# Stepwise replacements in an antibody Fv against an ASCH domain-containing protein

The target, an ASCH domain-containing protein from Alphaproteobacteria: MYRKFDLTNEHLKFLVKFSDKMNFQVDANFKIRCIGWNQEVSKKILFYIVNNEKVGTYSLPWLHERYPWSKSNIGDYILHVDFKGKPFAIVQIIKLELLCFKDITQNHTNFDGPPVRDINIWKKLHQEYWSRELKAINKKTTPEMPVVIEEFKCIFFIEDDLSDENSKKE

The starting Fv: VH: QVQLVQSGAEVKKTGSSVKVSCKASGYTSTNYAVHWVRQAPGQALEWMGHFVTITDFIKYNDKFKGRVTLTVDRSMSTAYMELSSLRSEDTAMYYCKTGKPRFYYWGQGTMVTVSS VL: DIVMTQSPDSLAVSLGERATINCKSSQSLSQYSNVNLVLTWYQQKPGQPPKLLIYWTSLRASGVPDRFSGSGSGTDFTLTISSLQAEDVAVYYCQNNKNYPYTFGQGTKVEIK

Folding the sequences together gives this model.
């Protein structure tokens, strides 16, 4: 989430392909994001997003000024890229909720991908992740830290298997 | 080609409501975002809100203070805009709009005249 | 709300000459430092709905002649008609697509001198 990606011609071509296929134009502002700390994790997260198994993401207002692309507004479109910055999916932010980290419940963590939905797993992983990211602003995780819960719907993704669908018919 | 056909002109009294329809034809998909835009005579365009059909996301311009309701009937490929508690300053041409890259499709407009 | 201010309010230009319309936003429309995809231009003739002219700040809609071009970033955007034709007599609007509400400029009327 906190890596910066410049807009490329490949991203623009993906947005055009989306709009042509879906009879729908992204005519609002969008952000480019990668979720996951390495290539393997990022691909798993993208898999959950495109299969509607992950329908939420989580950000820290404390980090929004330093990383403006990590801040969402309701109705925003997010271009999700893989770890190398290649365009993969488009989601729309449909709901935002602000609460303290300590007040996050199982209902909130159920928006995340299956392996991390359990609230104890979710909190441990996110405390570890955010402890690393908060070092950039000389802060540590606290129970009272604000968290924005971003609920989204996936509206388009790259079909990696278009040629694989043909090869599956062996 | 895609065509948006709106319902006919309406004359309304202050305090009543109006519901404008916008029927899409020529689409092969139910996925679109419909915007509603109005223009008072001799004035600039004003965005009223939109409905994104693939997500069911709706956003209204807060200027209308909850007087606008947007709905879609997917089976009829028809979008609706309802404006309640009409005032004389709501007299305007009302447009629906949708589109994809390189194309926007606009309805022909629906004139709504509000008189006391 | 983001206020969009166009200049001039009206513009008279001789056939074949350049027409330039400016649009200024009350807030930066840039999401990233190098690209702005959140500004739209429309052309409207009397008694007609608006027509899409330019989307994503600089891309021409289908069927729009090459004499139309859009540019800009941040708060300052420009629509240029490089060689004005008789059929270009219209009112031109810019629109913010960054944040709700998606506000329009007040319009610029272009006439033949």
């Amino acid at each position: 989430m906190y890596r910066k990606f410049d807009l490329t011609n490949e991203h623009l071509k993906f947005l055009v392909k989306f709009s042509d296929k879906m009879n729908f134009q992204v005519d609002a502002n969008f952000k480019i994001r990668c979720i996951g700390w390495n290539q393997e994790v990022s691909k798993k997260i993208l898999f959950y997003i495109v299969n509607n198994e992950k329908v939420g993401t989580y950000s820290l207002p404390w980090l929004h000024e330093r990383y403006p692309w990590s801040k969402s507004n309701i109705g925003d479109y997010i271009l999700h890229v893989d770890f190398k910055g290649k365009p993969f999916a488009i989601v729309q932010i449909i709901k935002l909720e602000l609460l303290c980290f300590k007040d996050i419940t199982q209902n909130h963590t159920n928006f995340d991908g299956p392996p991390v939905r359990d609230i104890n797993i979710w909190k441990k992983l996110h405390q570890e992740y955010w402890s690393r990211e908060l070092k950039a602003i000389n802060k540590k995780t606290t129970p009272e830290m604000p968290v924005v819960i971003e609920e989204f719907k996936c509206i388009f993704f790259i079909e990696d298997d278009l040629s694989d669908e043909n090869s599956k018919k062996e | 080609q895609v065509q948006l056909v709106q319902s006919g002109a309406e004359v309304k009294k202050t305090g009543s409501s109006v519901k404008v329809s916008c029927k899409a034809s020529g689409y092969t998909s139910t996925n679109y975002a419909v915007h509603w835009v109005r223009q008072a005579p001799g004035q600039a365009l004003e965005w009223m809100g939109h409905f994104v059909t693939i997500t069911d996301f709706i956003k209204y311009n807060d200027k209308f203070k909850g007087r606008v309701t947007l709905t879609v009937d997917r089976s009829m490929s028809t979008a609706y805009m309802e404006l309640s508690s009409l005032r004389s300053e709501d007299t305007a041409m009302y447009y629906c709009k949708t589109g994809k890259p390189r194309f926007y499709y606009w309805g022909q407009g629906t004139m709504v005249t509000v008189s006391s | 709300d983001i206020v969009m201010t166009q200049s001039p309010d009206s513009l008279a230009v001789s056939l074949g000459e350049r027409a330039t319309i400016n649009c200024k936003s009350s807030q930066s429309l840039s999401q990233y430092s190098n690209v702005n995809l959140v500004l739209t231009w429309y052309q409207q003739k009397p008694g007609q709905p608006p027509k899409l002219l330019i989307y994503w700040t600089s891309l021409r809609a289908s069927g729009v002649p090459d004499r139309f071009s859009g540019s800009g970033s941040g708060t300052d955007f420009t629509l240029t008609i490089s060689s004005l034709q008789a059929e270009d007599v219209a009112v031109y609007y810019c629109q913010n697509n960054k944040n709700y509400p998606y506000t329009f400029g007040q319009g610029t009327k272009v006439e033949i001198k």

The site combined a helical stretch from target L12 to M22, the loop from N23 to F30, and nearby residues including I74, G75 and Q92. All structures and changes in binding described here were computed, not measured.

Binder residues carry a VH or VL label and are numbered sequentially along each chain, rather than by an antibody scheme. Each step was made on the incumbent, the best design up to that point, and compared with it.

## Step 1: VL W56V

With VL W56V, the binder was predicted to underperform the incumbent. This CDR-L2 tryptophan had rested against target L12, L15 and V16 and hydrogen-bonded to the V26 backbone. Valine only grazed V26, and was probably too small to cover the hydrophobic helix face. The replacement was dropped.

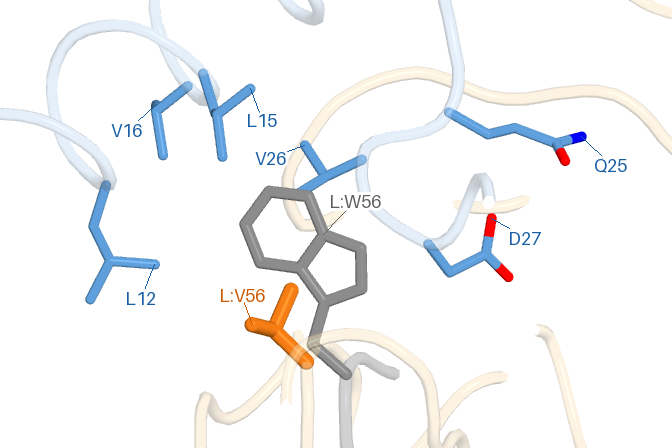
VL W56V near target L12, L15, V16 and V26, with the old side chain in gray, the new one in orange and target residues in blue. These views use one predicted model apiece and draw its polar contacts as dashes; a bond that most other predictions lack is treated as absent in the text.

## Step 2: VH R102K

VH R102K left predicted binding essentially where it was. The CDR-H3 arginine had formed a salt bridge with target D20, whereas lysine kept the charge but found no lasting partner. The bridge apparently contributed little, as is common for charge pairs exposed to water. The incumbent stayed.

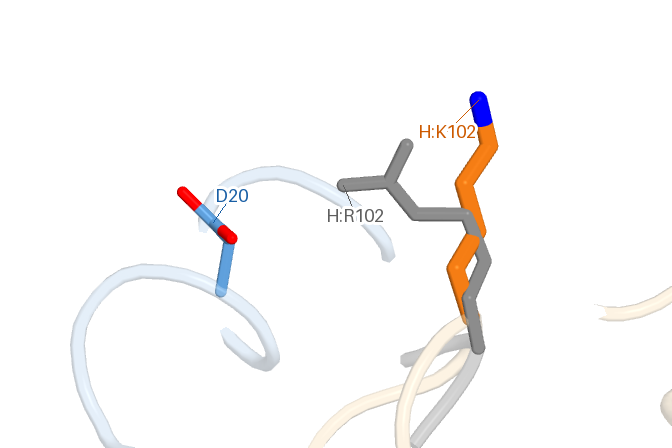
VH R102K beside target D20.

## Step 3: VH F57Y

With VH F57Y, the modelled complex seemed far more loosely bound. In CDR-H2, phenylalanine had lain against target I74, G75, Q92 and I94. Tyrosine added a hydrogen bond to the I74 backbone but lost I94, while VH T55 and VL Q31 each lost a hydrogen bond. Accommodating the hydroxyl may have strained the fit, and the variant was discarded.

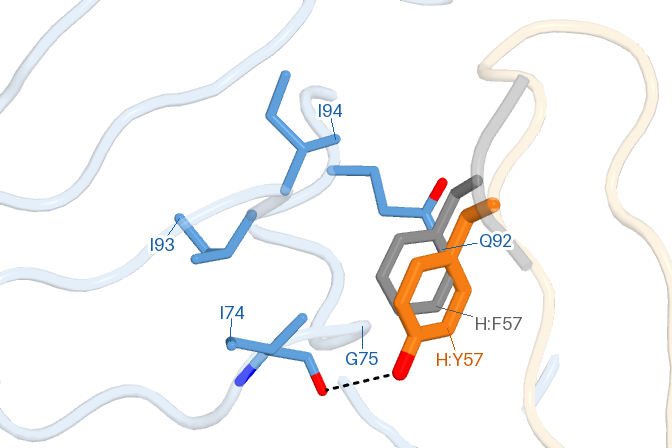
VH F57Y with target I74, G75, Q92 and I94.

## Step 4: VH Y27S

The VH Y27S variant was expected to be about as able to bind as the incumbent. Shortening this CDR-H1 side chain removed its contact with target N23, and VH A33 lost touch with target F24. Neither contact seemed essential, but with nothing gained, tyrosine remained.

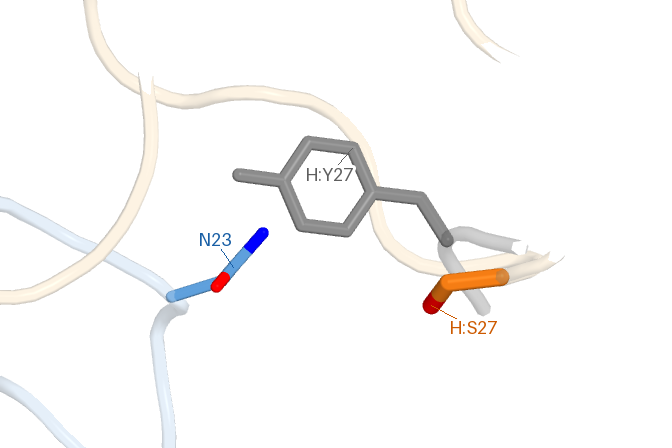
VH Y27S next to target N23.

## Step 5: VH T55Y

VH T55Y severely impaired predicted binding. The CDR-H2 threonine had nestled against target Q92 and K153, hydrogen-bonding to Q92 and, through backbone, to K153. The variant could not be placed reliably on the target, so its contacts were unknown. A large ring plausibly did not fit where a small polar group had sat. Threonine was kept.

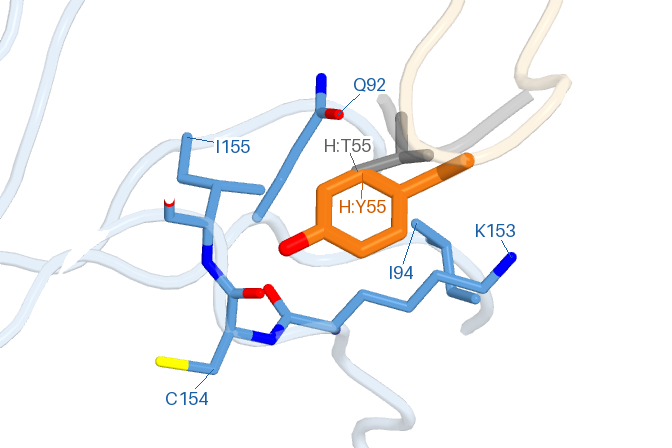
VH T55Y, laid onto the earlier design's pose, near target Q92, K153 and I155.

## Step 6: VH G99V + VL Q31Y + VL K98F

Assessed together, VH G99V + VL Q31Y + VL K98F fell below the incumbent in predicted binding. The new CDR-H3 valine reached target Q25, and the CDR-L3 phenylalanine touched target N29 as lysine had. In CDR-L1, tyrosine traded glutamine's hydrogen bonds to target N29 and the F30 backbone for contact with K31. That trade may have been costly, but no single replacement could be blamed, and none was retained.

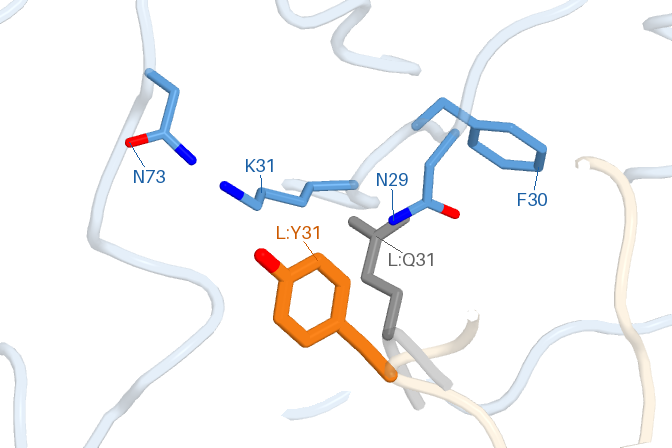
VL Q31Y among target N29, F30 and K31.

## Step 7: VL Y32L

VL Y32L pushed predicted binding downward. The CDR-L1 tyrosine had contacted target K31, I32 and W69 and hydrogen-bonded to the I32 backbone. Leucine, with neither a ring nor a polar group, met only target L7. Nothing appeared to make up for the loss, so the incumbent stood.

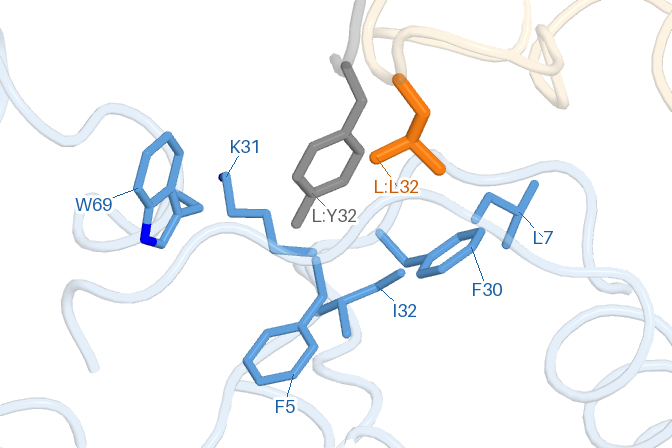
VL Y32L with target L7, K31, I32 and W69.

## Step 8: VL Q31I

With VL Q31I, the predicted complex was much more loosely bound. Isoleucine still touched target F30 but could not reproduce glutamine's hydrogen bonds to N29 and the F30 backbone. VL N97 also lost its backbone pairing with N29. A branched, nonpolar side chain seemed poorly suited to this polar loop edge, and it was rejected.

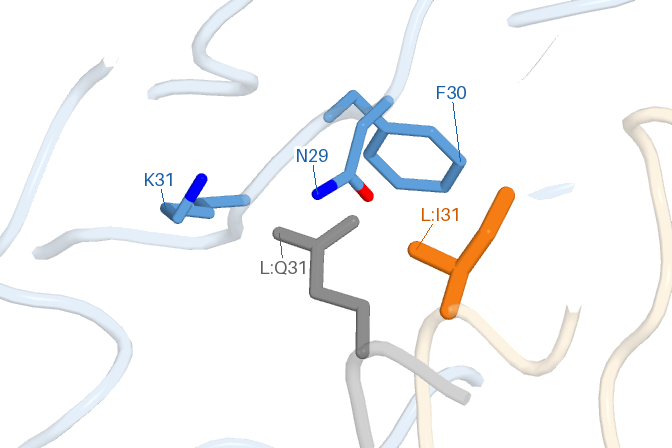
VL Q31I beside target N29 and F30.

## Step 9: VH F57L

The VH F57L variant was computed to bind about as well as the incumbent, which stayed. Leucine preserved the contacts with target I74, G75 and Q92, while neighbouring VH T55 picked up I94. An aromatic ring therefore seemed unnecessary. Since both leucine and tyrosine gave up I94, the penalty in step 3 more likely arose from tyrosine's added length or polarity.

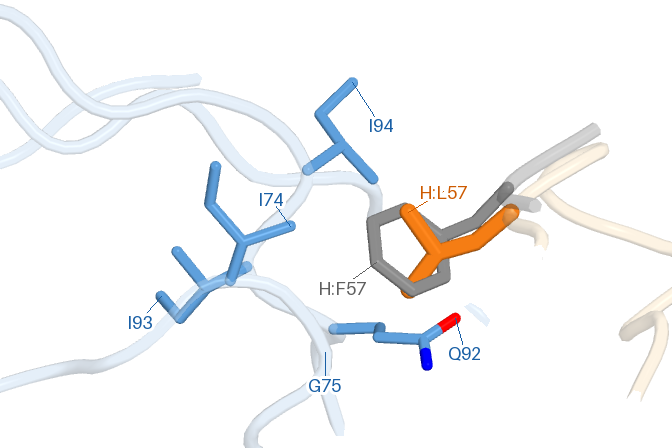
VH F57L near target I74, G75, Q92 and I94.

## Step 10: VL Y32H + VL N97W + VL K98Y

VL Y32H + VL N97W + VL K98Y probably improved binding, according to the prediction. In CDR-L3, tryptophan kept asparagine's contact with target D27 and extended to Q25, and the backbone pairing moved from N29 to A28. The adjacent tyrosine, replacing a lysine that had simply touched N29, covered A28 and N29 and bonded to N29, including backbone to backbone.

Histidine in CDR-L1 made no persistent contact, and VL Q31 lost its hydrogen bonds. The closer CDR-L3 fit may have outweighed these losses, although this step could not apportion the credit. All three replacements entered the new incumbent.

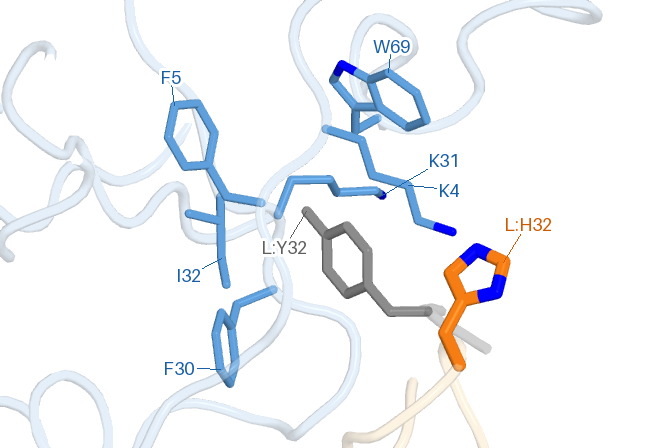
VL Y32H near target F30, K31, I32 and W69.

## Step 11: VH Y27V + VH F57P + VL Y98W

On assessment, VH Y27V + VH F57P + VL Y98W was predicted to fall far short of the incumbent. The original residues had engaged target N23, the I74, G75 and Q92 patch, and A28 and N29, respectively. No trustworthy arrangement emerged for the variant. Proline could have distorted CDR-H2, or tryptophan crowded the target loop, but the cause was unresolved. The set was discarded.

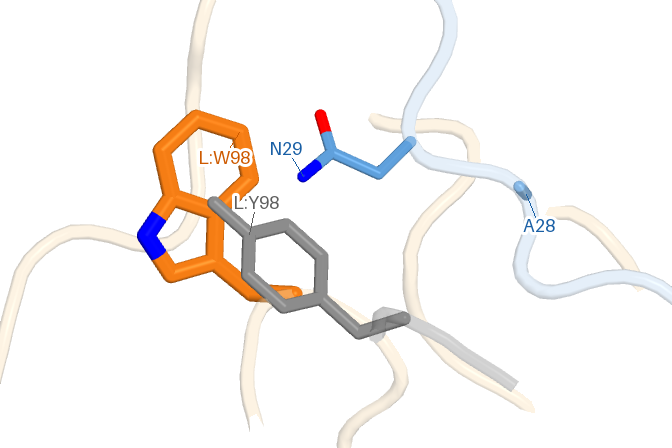
VL Y98W beside target A28 and N29.

## Step 12: VH V52Q

VH V52Q lowered predicted binding. Both side chains at this CDR-H2 position touched target F24, and contacts elsewhere shifted in both directions, including loss of the hydrogen bond between VL Y98 and target N29. A polar amide was plausibly a poorer neighbour for the phenyl ring than compact, hydrophobic valine, which was retained.

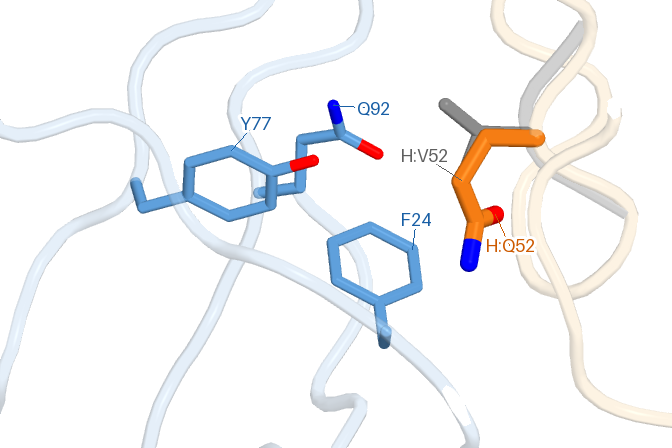
VH V52Q with target F24, Y77 and Q92.

## Step 13: VH T98V + VH G99A + VL L37I

With VH T98V + VH G99A + VL L37I, the modelled complex seemed more loosely bound. In CDR-H3, valine drew closer to target N23, while alanine, like glycine, only brushed N23 to Q25. In CDR-L1, isoleucine kept target A28 and F30 but lost L12. Poorer hydrophobic coverage may have mattered, despite new hydrogen bonds from VH K100. The individual effects were not separable, and none of the three was carried forward.

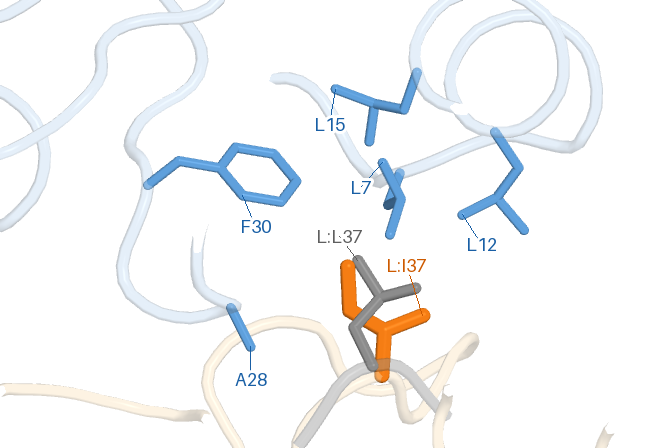
VL L37I among target L12, A28 and F30.

## Step 14: VH A33V

The VH A33V variant was expected to be roughly as able to bind as the incumbent. Valine at this CDR-H1 position touched target F24, as alanine had, but VH V52 lost its contact with that ring. The added bulk seemed to redistribute packing without improving it, so alanine stayed.

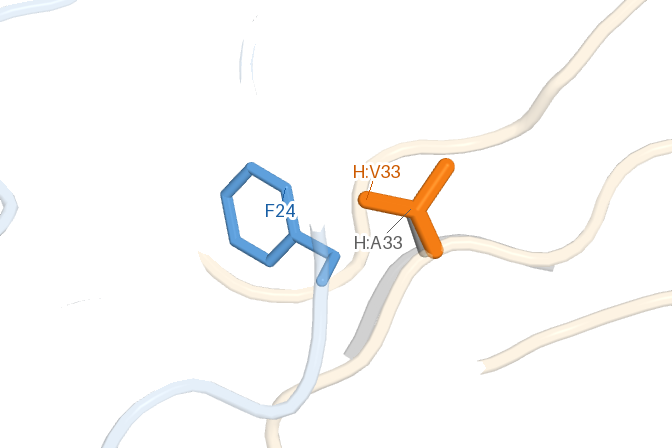
VH A33V against target F24.

## Step 15: VL W97L

VL W97L probably impaired binding, as modelled. Leucine kept target D27 but lost Q25, and the backbone pairing returned from A28 to N29. VL Y98 also lost its contact with A28 and one hydrogen bond to N29. New VH contacts did not compensate. This single replacement suggested that the broad indole helped seat CDR-L3 along the target loop, and tryptophan remained.

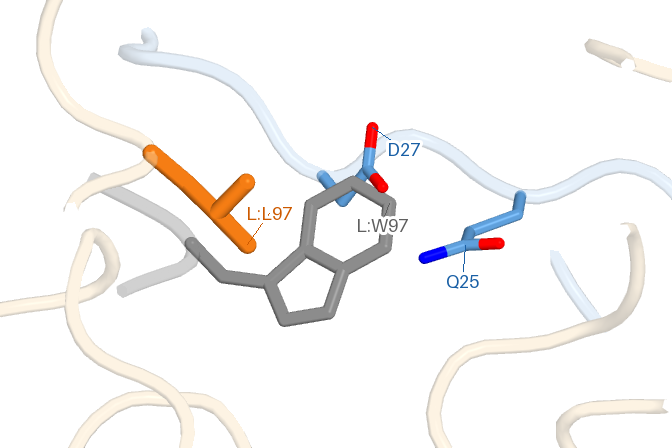
VL W97L near target Q25 and D27.

## Step 16: VH P101L

With VH P101L, the binder was predicted to outperform the incumbent. The CDR-H3 proline had touched target S19 and Q25. Leucine kept Q25 and formed a backbone hydrogen bond to S19, while VL W56 regained contact with target L12 and L15. Unlike proline, leucine has a backbone NH and allows more backbone freedom, either of which may have helped the loop settle against the helix. This variant became the incumbent.

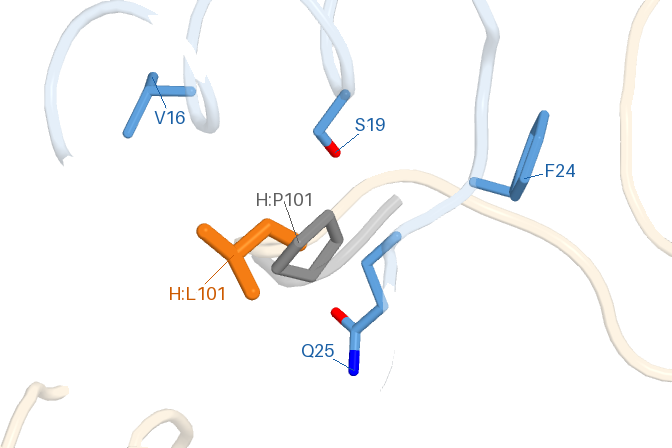
VH P101L with target V16, S19, F24 and Q25.

## Step 17: VL Y100R

VL Y100R pushed predicted binding upward. The CDR-L3 tyrosine had only skimmed target D27 and G75. Arginine formed a salt bridge with D27, lay against G75, and hydrogen-bonded to the G75 backbone and to Y77. Its long, positively charged side chain could donate several hydrogen bonds, apparently suiting this cluster of acceptors. The replacement was kept.

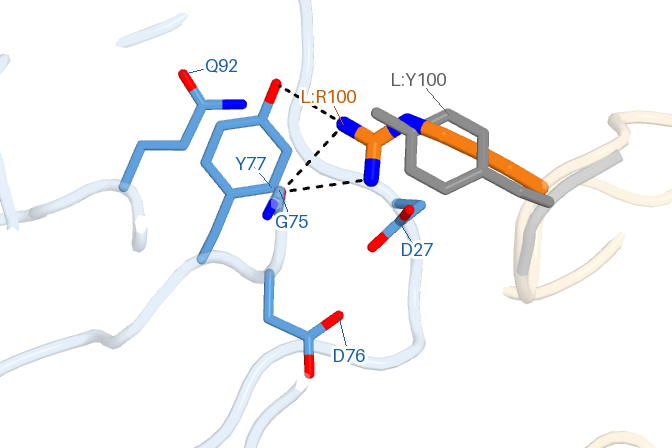
VL Y100R among target D27, G75 and Y77.

## The resulting design

The best design overall came from step 17 and carried VH P101L + VL Y32H + VL N97W + VL K98Y + VL Y100R. Its predicted binding was far better than that of the starting Fv, and its interface was modelled with confidence. In this complex, VL H32 had found contacts with target L7, F30 and I32.

The final Fv: VH: QVQLVQSGAEVKKTGSSVKVSCKASGYTSTNYAVHWVRQAPGQALEWMGHFVTITDFIKYNDKFKGRVTLTVDRSMSTAYMELSSLRSEDTAMYYCKTGKLRFYYWGQGTMVTVSS VL: DIVMTQSPDSLAVSLGERATINCKSSQSLSQHSNVNLVLTWYQQKPGQPPKLLIYWTSLRASGVPDRFSGSGSGTDFTLTISSLQAEDVAVYYCQNWYNRPYTFGQGTKVEIK

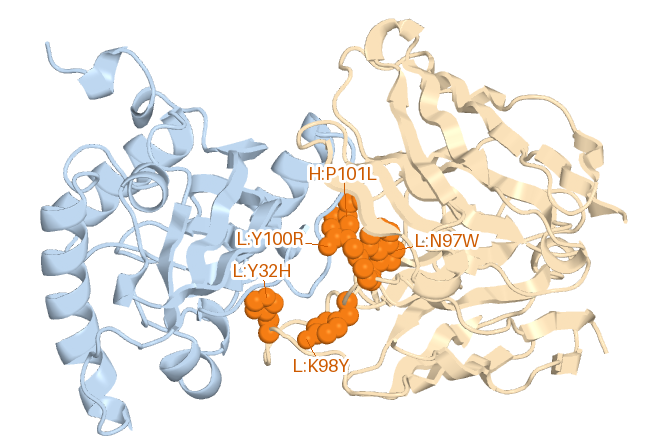
The whole final complex, with the target in pale blue, the binder in pale orange and side chains that differ from the start as orange spheres.

## What the predictions favored

The target loop from Q25 to N29 was best served by CDR-L3 with tryptophan at VL 97, accompanied by tyrosine at VL 98 and backbone pairing along the loop. Arginine at VL 100 linked target D27 to G75 and Y77, and seemed more valuable than the lone salt bridge to D20. Near target S19, the predictions preferred leucine to proline at VH 101.

Hydrophobic surfaces called for matching side chains: a large ring at VL 56 for target L12, L15 and V16, small nonpolar residues at VH 33 and VH 52 around F24, and phenylalanine or leucine at VH 57 beside I74. The polar spots favored small threonine at VH 55, next to Q92, and glutamine over isoleucine at VL 31, next to N29.

The predictions argued most strongly against tyrosine at VH 55 or VH 57 and isoleucine at VL 31. They also disfavored shrinking either VL tryptophan, leucine at VL 32, and glutamine at VH 52.